Client: The target is 50S ribosomal protein L23 from Candidatus Zambryskibacteria, possibly just one domain of it: MAKAKVELNKKIILGPCITEKAMIGADKNDVYAFNVTKSVNKHAIALAIKEAYQVTPKKINVTNAGENKKAYVYLKKGDKIEII

The starting antibody Fv, numbered sequentially along each chain, is: VH: EVQLQQSGAELVKPGASVKLSCTSSGFTLTSGVIQWVKQRPEEGLEWIGRIFVVFGEIKYDPKFQGKATITVDTSSNTAYLQLNSLTSEDTALYYCTRSYQSRRRYFAYWGQGTLVTVSA VL: DIQMTQSPASLSASVGETVTITCRASGNIYSYLSWFQQKQGKSPQLLVYSASRLADGVPSRFSGSGSGTQYSLKINSLQPEDFGTYYCQHTVSLPLTFGGGTKLEIK

Consultant: Every structure and effect on binding here is computed, a judgment from how a prediction rates the interface rather than a measurement.

Client: What does heavy T30S do?

Consultant: It is predicted to be neutral, so the starting design stays. This CDR-H1 threonine only grazes target V6, and serine grazes A2 and V6. Its methyl group seems to contribute little.

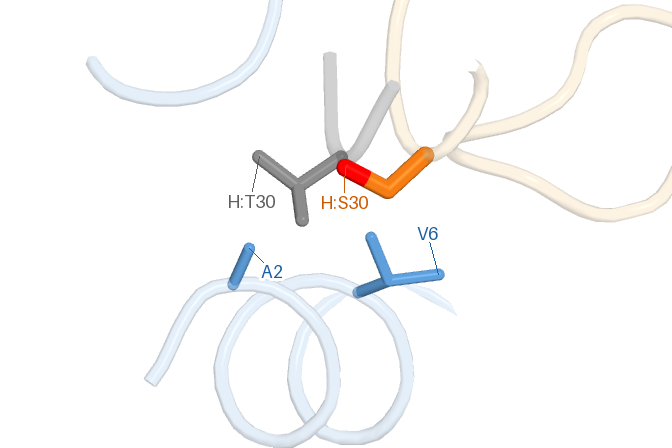
Heavy T30S is shown near target A2 and V6, with the old side chain gray, the new one orange and target residues blue. Each close-up shows one of several predicted models, with close polar atoms joined by dashes; the text goes by what most predictions agree on, which may be fewer bonds.

Client: And heavy R50Y, heavy S102A and light S93Q together?

Consultant: Predicted binding is stronger, making this the best design so far. In CDR-H2, heavy position 50 trades arginine's hydrogen bond to the target I84 backbone for tyrosine packing against I18, while heavy Y106 picks up a bond to that backbone. The other two positions remain peripheral. An aromatic ring plausibly suits these isoleucines, but no mutation can take sole credit.

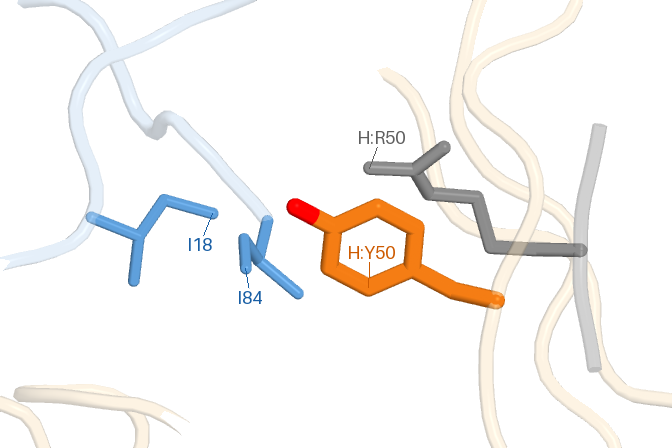
Heavy R50Y is shown with target I18 and I84.

Client: Building on that, what about light Y30Q?

Consultant: It is predicted to bind far more weakly. The CDR-L1 tyrosine hydrogen-bonds to target E20 and lies against E20, I24 and D27. Glutamine keeps only the D27 contact, and neighboring light Y32 loses its backbone bonds. The broad ring and its hydroxyl appear to anchor this helix.

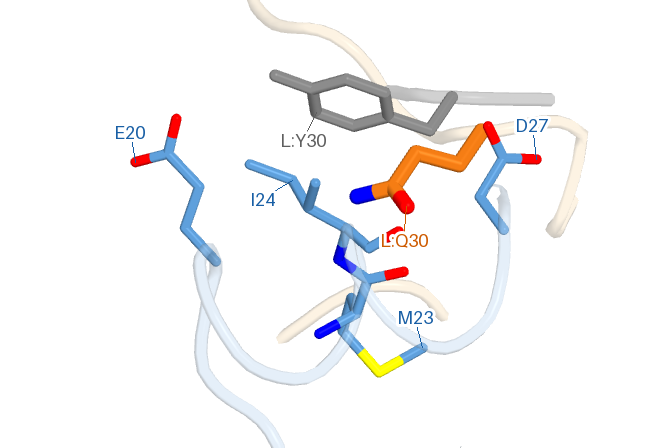
Light Y30Q is shown with target E20, M23, I24 and D27.

Client: How do heavy Y50R, heavy Q101N and light L96A fare?

Consultant: The set is inferior by the score and is dropped. Heavy R50 regains the target I84 backbone bond but leaves I18. In CDR-H3, heavy N101 keeps one of glutamine's three backbone partners, target E82, and rests against Y53 and I81. Light A96, heavy F52 and heavy Y106 lose contact with target I84. Poorer enclosure of that isoleucine may matter, though the mutations are confounded.

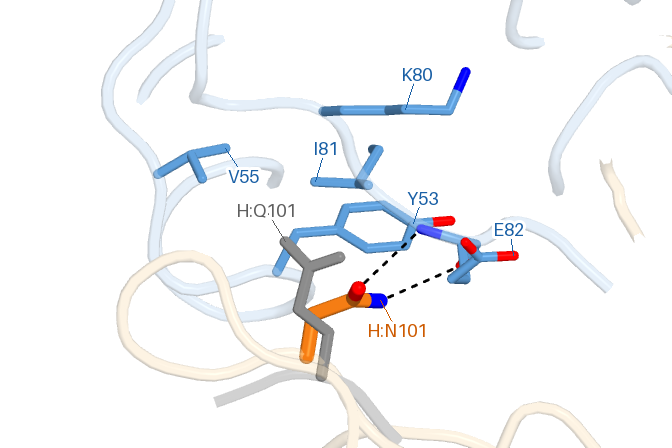
Heavy Q101N is shown with target Y53, V55, K80, I81 and E82.

Client: What happens with light Y32V?

Consultant: Predicted binding is about the same, and the tyrosine stays. It contacts target M23 and D27 and bonds to their backbones, whereas valine merely brushes M23. Light Y30 gains contact with that methionine, perhaps compensating.

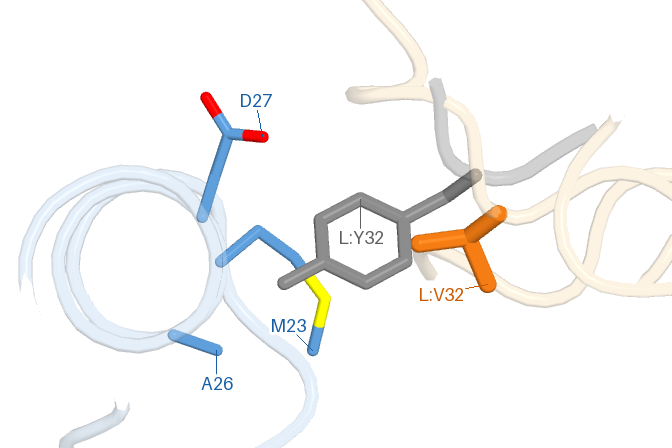
Light Y32V is shown with target M23, A26 and D27.

Client: And light L94V?

Consultant: It is predicted to be neutral and is not kept. The CDR-L3 leucine only skims target I18, and valine has no lasting contact, so there is probably little to lose.

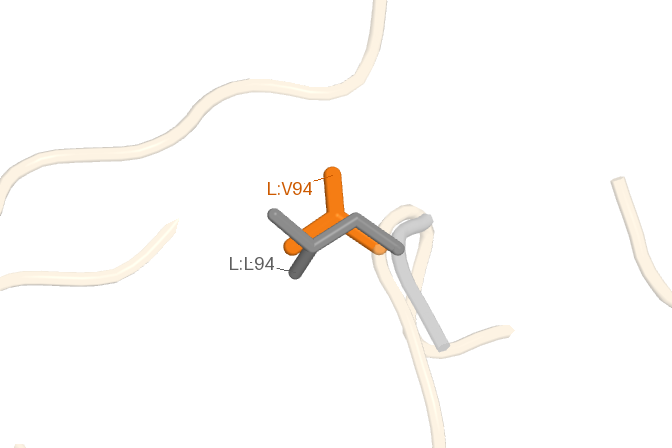
Light L94V is shown with the old binder laid onto the new pose and no target residue close enough to draw.

Client: What about heavy Y50D, F52D and R103Y?

Consultant: They are predicted to diminish binding sharply, leaving no reliable pose. In the best design so far, heavy Y50 meets target I18, heavy F52 covers P16, I83 and I84, and heavy R103 has a backbone hydrogen bond with Q54. Two aspartates facing nonpolar residues are a likely problem, since burying charge is costly.

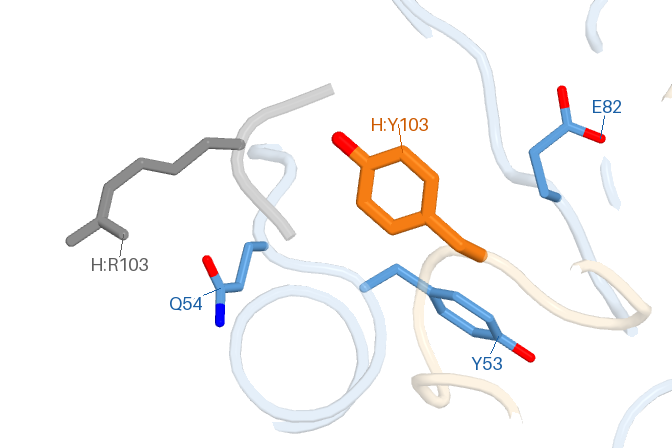
Heavy R103Y is shown on the earlier design's pose with target Y53, Q54 and E82.

Client: Suppose heavy F52V comes with light Y32E and V92T?

Consultant: Predicted binding is much weaker, and the antibody cannot be placed with confidence. Valine shrinks the cover over target P16, glutamate could bring negative charge near target D27, and threonine adds polarity where light V92 touches target M23. Any could contribute.

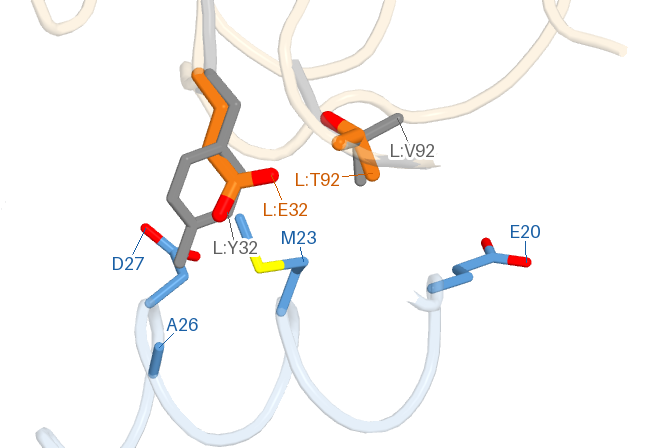
Light Y32E and V92T are shown on the earlier design's pose with target E20, M23, A26 and D27.

Client: What does heavy Q101N do alone?

Consultant: It is predicted to boost binding and joins the best design so far. Glutamine bonds to the backbones of target Y53, K80 and E82. Asparagine keeps only the E82 bond but nestles against Y53, I81 and E82, suggesting that fit matters more here than extra hydrogen bonds. The earlier loss therefore probably came from heavy Y50R, light L96A or the combination.

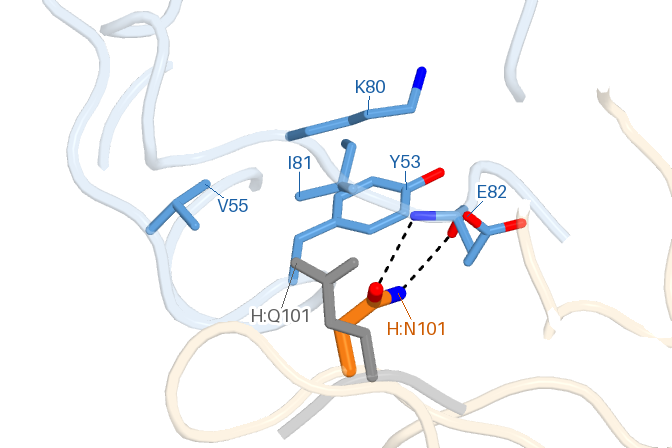
Heavy Q101N is shown with target Y53, V55, K80, I81 and E82.

Client: From there, how about heavy F52Q, heavy E57D and light Y30H?

Consultant: This trial is far inferior by the score, with no dependable pose. Heavy F52 now spans target P16, A52, Y53 and I84, and light Y30 holds the helix around target E20. Replacing both rings may loosen two separate patches. Heavy E57 only brushes target L14 through P16, making it a less likely cause.

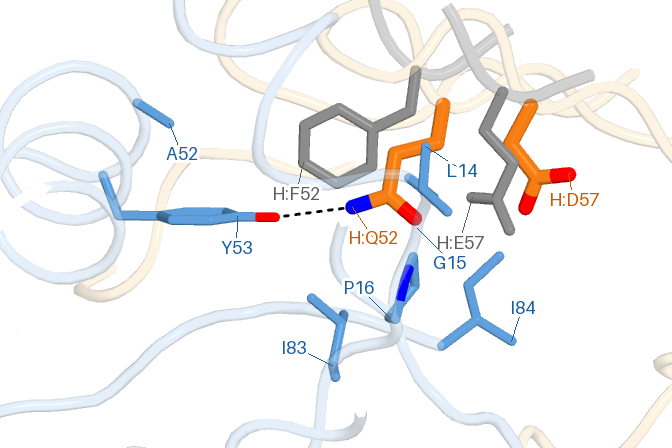
Heavy F52Q and E57D are shown with target L14, G15, P16, A52, Y53, I83 and I84.

Client: And heavy Y50S, heavy F55I and light Y32K?

Consultant: They are predicted to be strongly deleterious, and no convincing complex emerges. Three aromatics go at once: heavy Y50 against target I18 and I84, light Y32 against M23 and D27, and heavy F55 amid I13, G15, P16, F34, A52 and Y53. Isoleucine may not fill that broad nonpolar site, but its effect is not isolated.

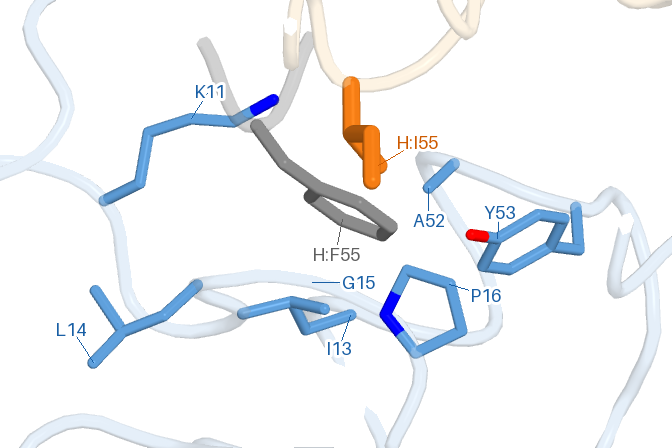
Heavy F55I is shown with target K11, I13, L14, G15, P16, A52 and Y53.

Client: What about heavy F52Q by itself?

Consultant: It is predicted to bind much more weakly, again without a trustworthy pose. Losing phenylalanine is enough, presumably because a flexible polar amide cannot replace a flat ring against target P16, A52, Y53 and I84.

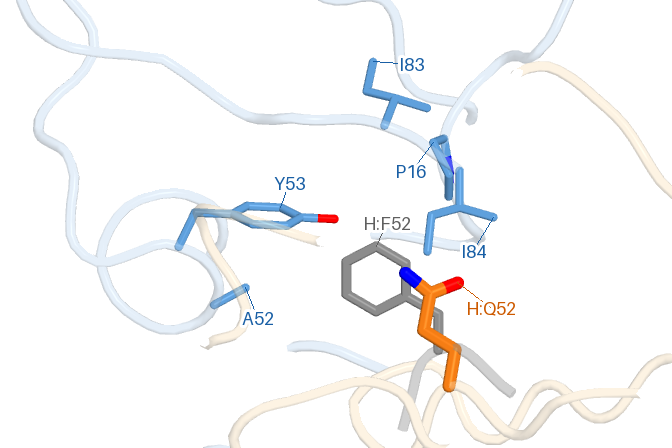
Heavy F52Q is shown with target P16, A52, Y53, I83 and I84.

Client: How do heavy N101Y, heavy Y106R and light S50Q compare?

Consultant: Predicted binding is weaker, so none is kept. Heavy Y101 adds contact with target Q54, heavy R106 forms a salt bridge with E82 but stops packing against I84, and light Q50 presses against E82. Meanwhile heavy V33, Y50 and F52 lose target I84, I18 and P16, respectively. The new contacts apparently do not repay that nonpolar loss.

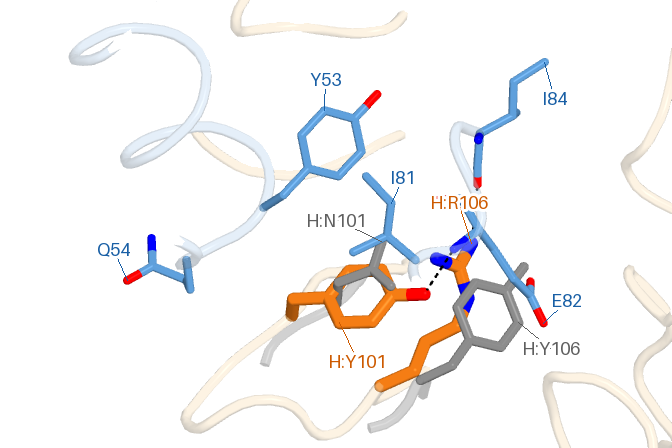
Heavy N101Y and Y106R are shown with target Y53, Q54, I81, E82 and I84.

Client: And light S50Y?

Consultant: It is predicted to diminish binding greatly, with no credible pose. This small CDR-L2 serine hydrogen-bonds to target E82, and a tyrosine may simply not fit there.

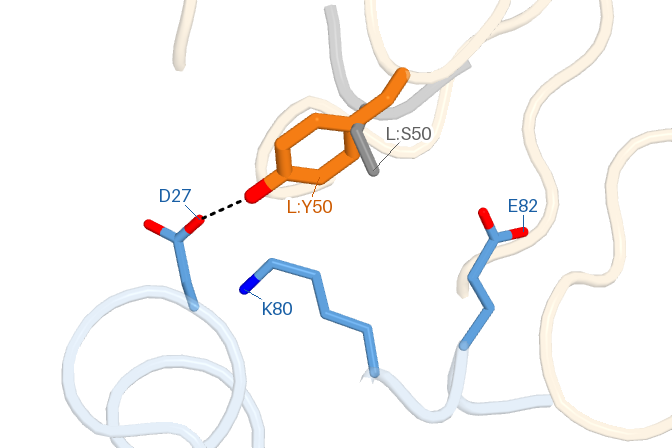
Light S50Y is shown with target D27, K80 and E82.

Client: What does heavy F107Y change?

Consultant: It is about level by the score, so phenylalanine stays. Neither CDR-H3 residue makes sustained contact with the target, which likely explains why the hydroxyl matters little.

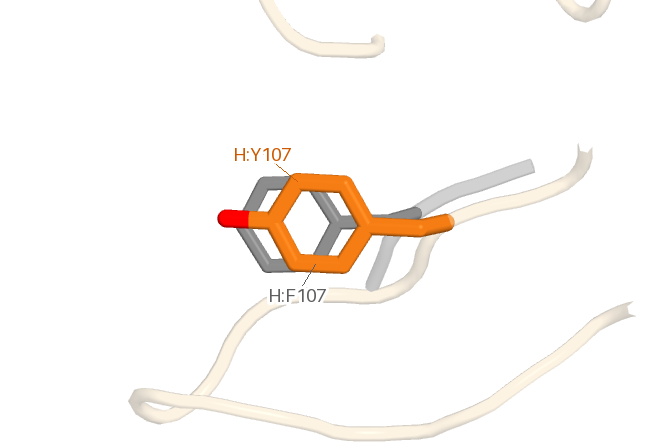
Heavy F107Y is shown with no target residue close enough to draw.

Client: And light V92A?

Consultant: It is predicted to be neutral and is not adopted. Valine rests on target M23, while alanine only grazes I18 and M23. Light Y32 also loses its backbone bonds and gains contact with target I83, further suggesting those bonds are dispensable.

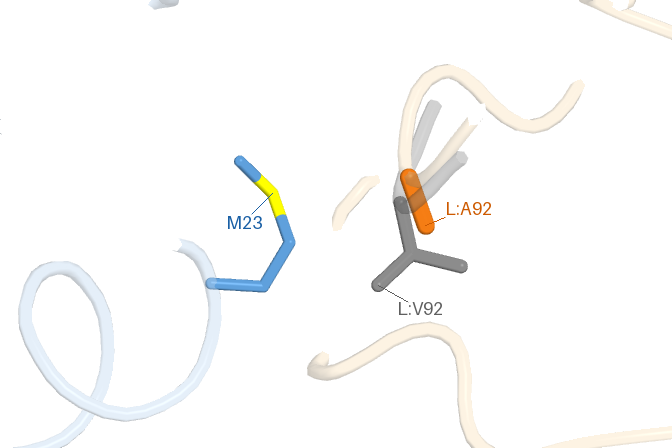
Light V92A is shown with target M23.

Client: What about heavy Y50R, heavy F52L and light Q93S?

Consultant: Predicted binding is far weaker. Heavy R50 bonds to the target I84 backbone but gives up packing on I18 and I84, and heavy Y106 loses its bond there. Heavy L52 reaches only target P16, while light position 93 stays marginal. Losing both rings is the likely cause, though their shares are unknown.

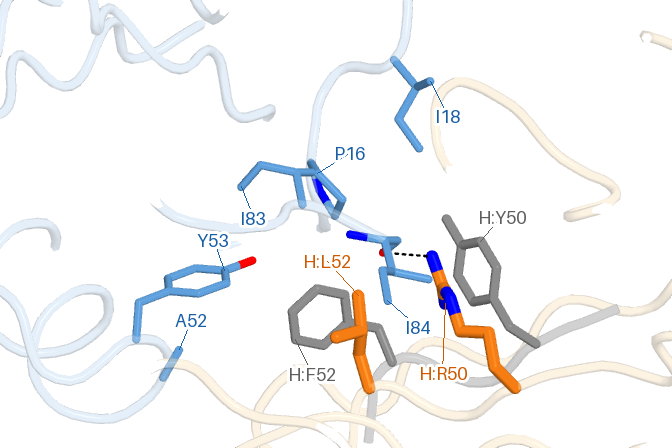
Heavy F52L and Y50R are shown with target P16, I18, A52, Y53, I83 and I84.

Client: Which design comes out best overall?

Consultant: The one carrying heavy R50Y, Q101N and S102A with light S93Q. It is predicted to bind far more tightly than the start, with moderate confidence in its interface: VH: EVQLQQSGAELVKPGASVKLSCTSSGFTLTSGVIQWVKQRPEEGLEWIGYIFVVFGEIKYDPKFQGKATITVDTSSNTAYLQLNSLTSEDTALYYCTRSYNARRRYFAYWGQGTLVTVSA VL: DIQMTQSPASLSASVGETVTITCRASGNIYSYLSWFQQKQGKSPQLLVYSASRLADGVPSRFSGSGSGTQYSLKINSLQPEDFGTYYCQHTVQLPLTFGGGTKLEIK

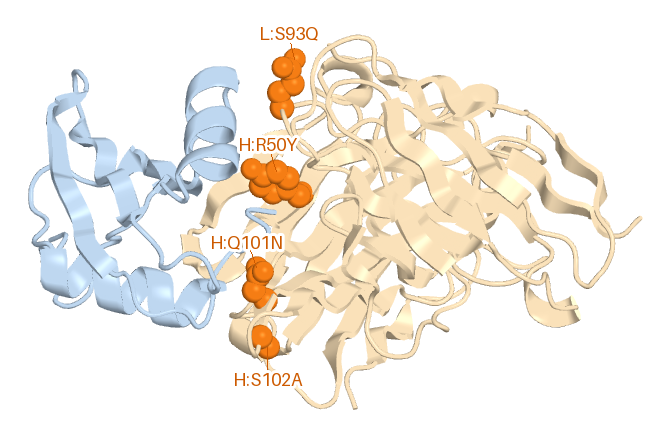
The final complex is shown with the target pale blue, the binder pale orange and side chains differing from the start as orange spheres.

Client: What does this target want from a binder?

Consultant: The predictions favor aromatic cover over its nonpolar surface around P16, I18, Y53 and I84. Heavy F52 has the clearest support, while heavy Y50, F55 and Y106 are backed by contacts and combined mutations. Light Y30 is favored against target E20, I24 and D27. Near target E82, the predictions prefer compact polar residues, asparagine at heavy 101 and serine at light 50.

Heavy 30 and 107 and light 32, 92 and 94 tolerate the single mutations tried, without predicted gain. Avoid polar replacements for heavy F52, glutamine at light 30, a bulky ring at light 50, and probably any trade of nonpolar packing for an extra hydrogen bond or salt bridge.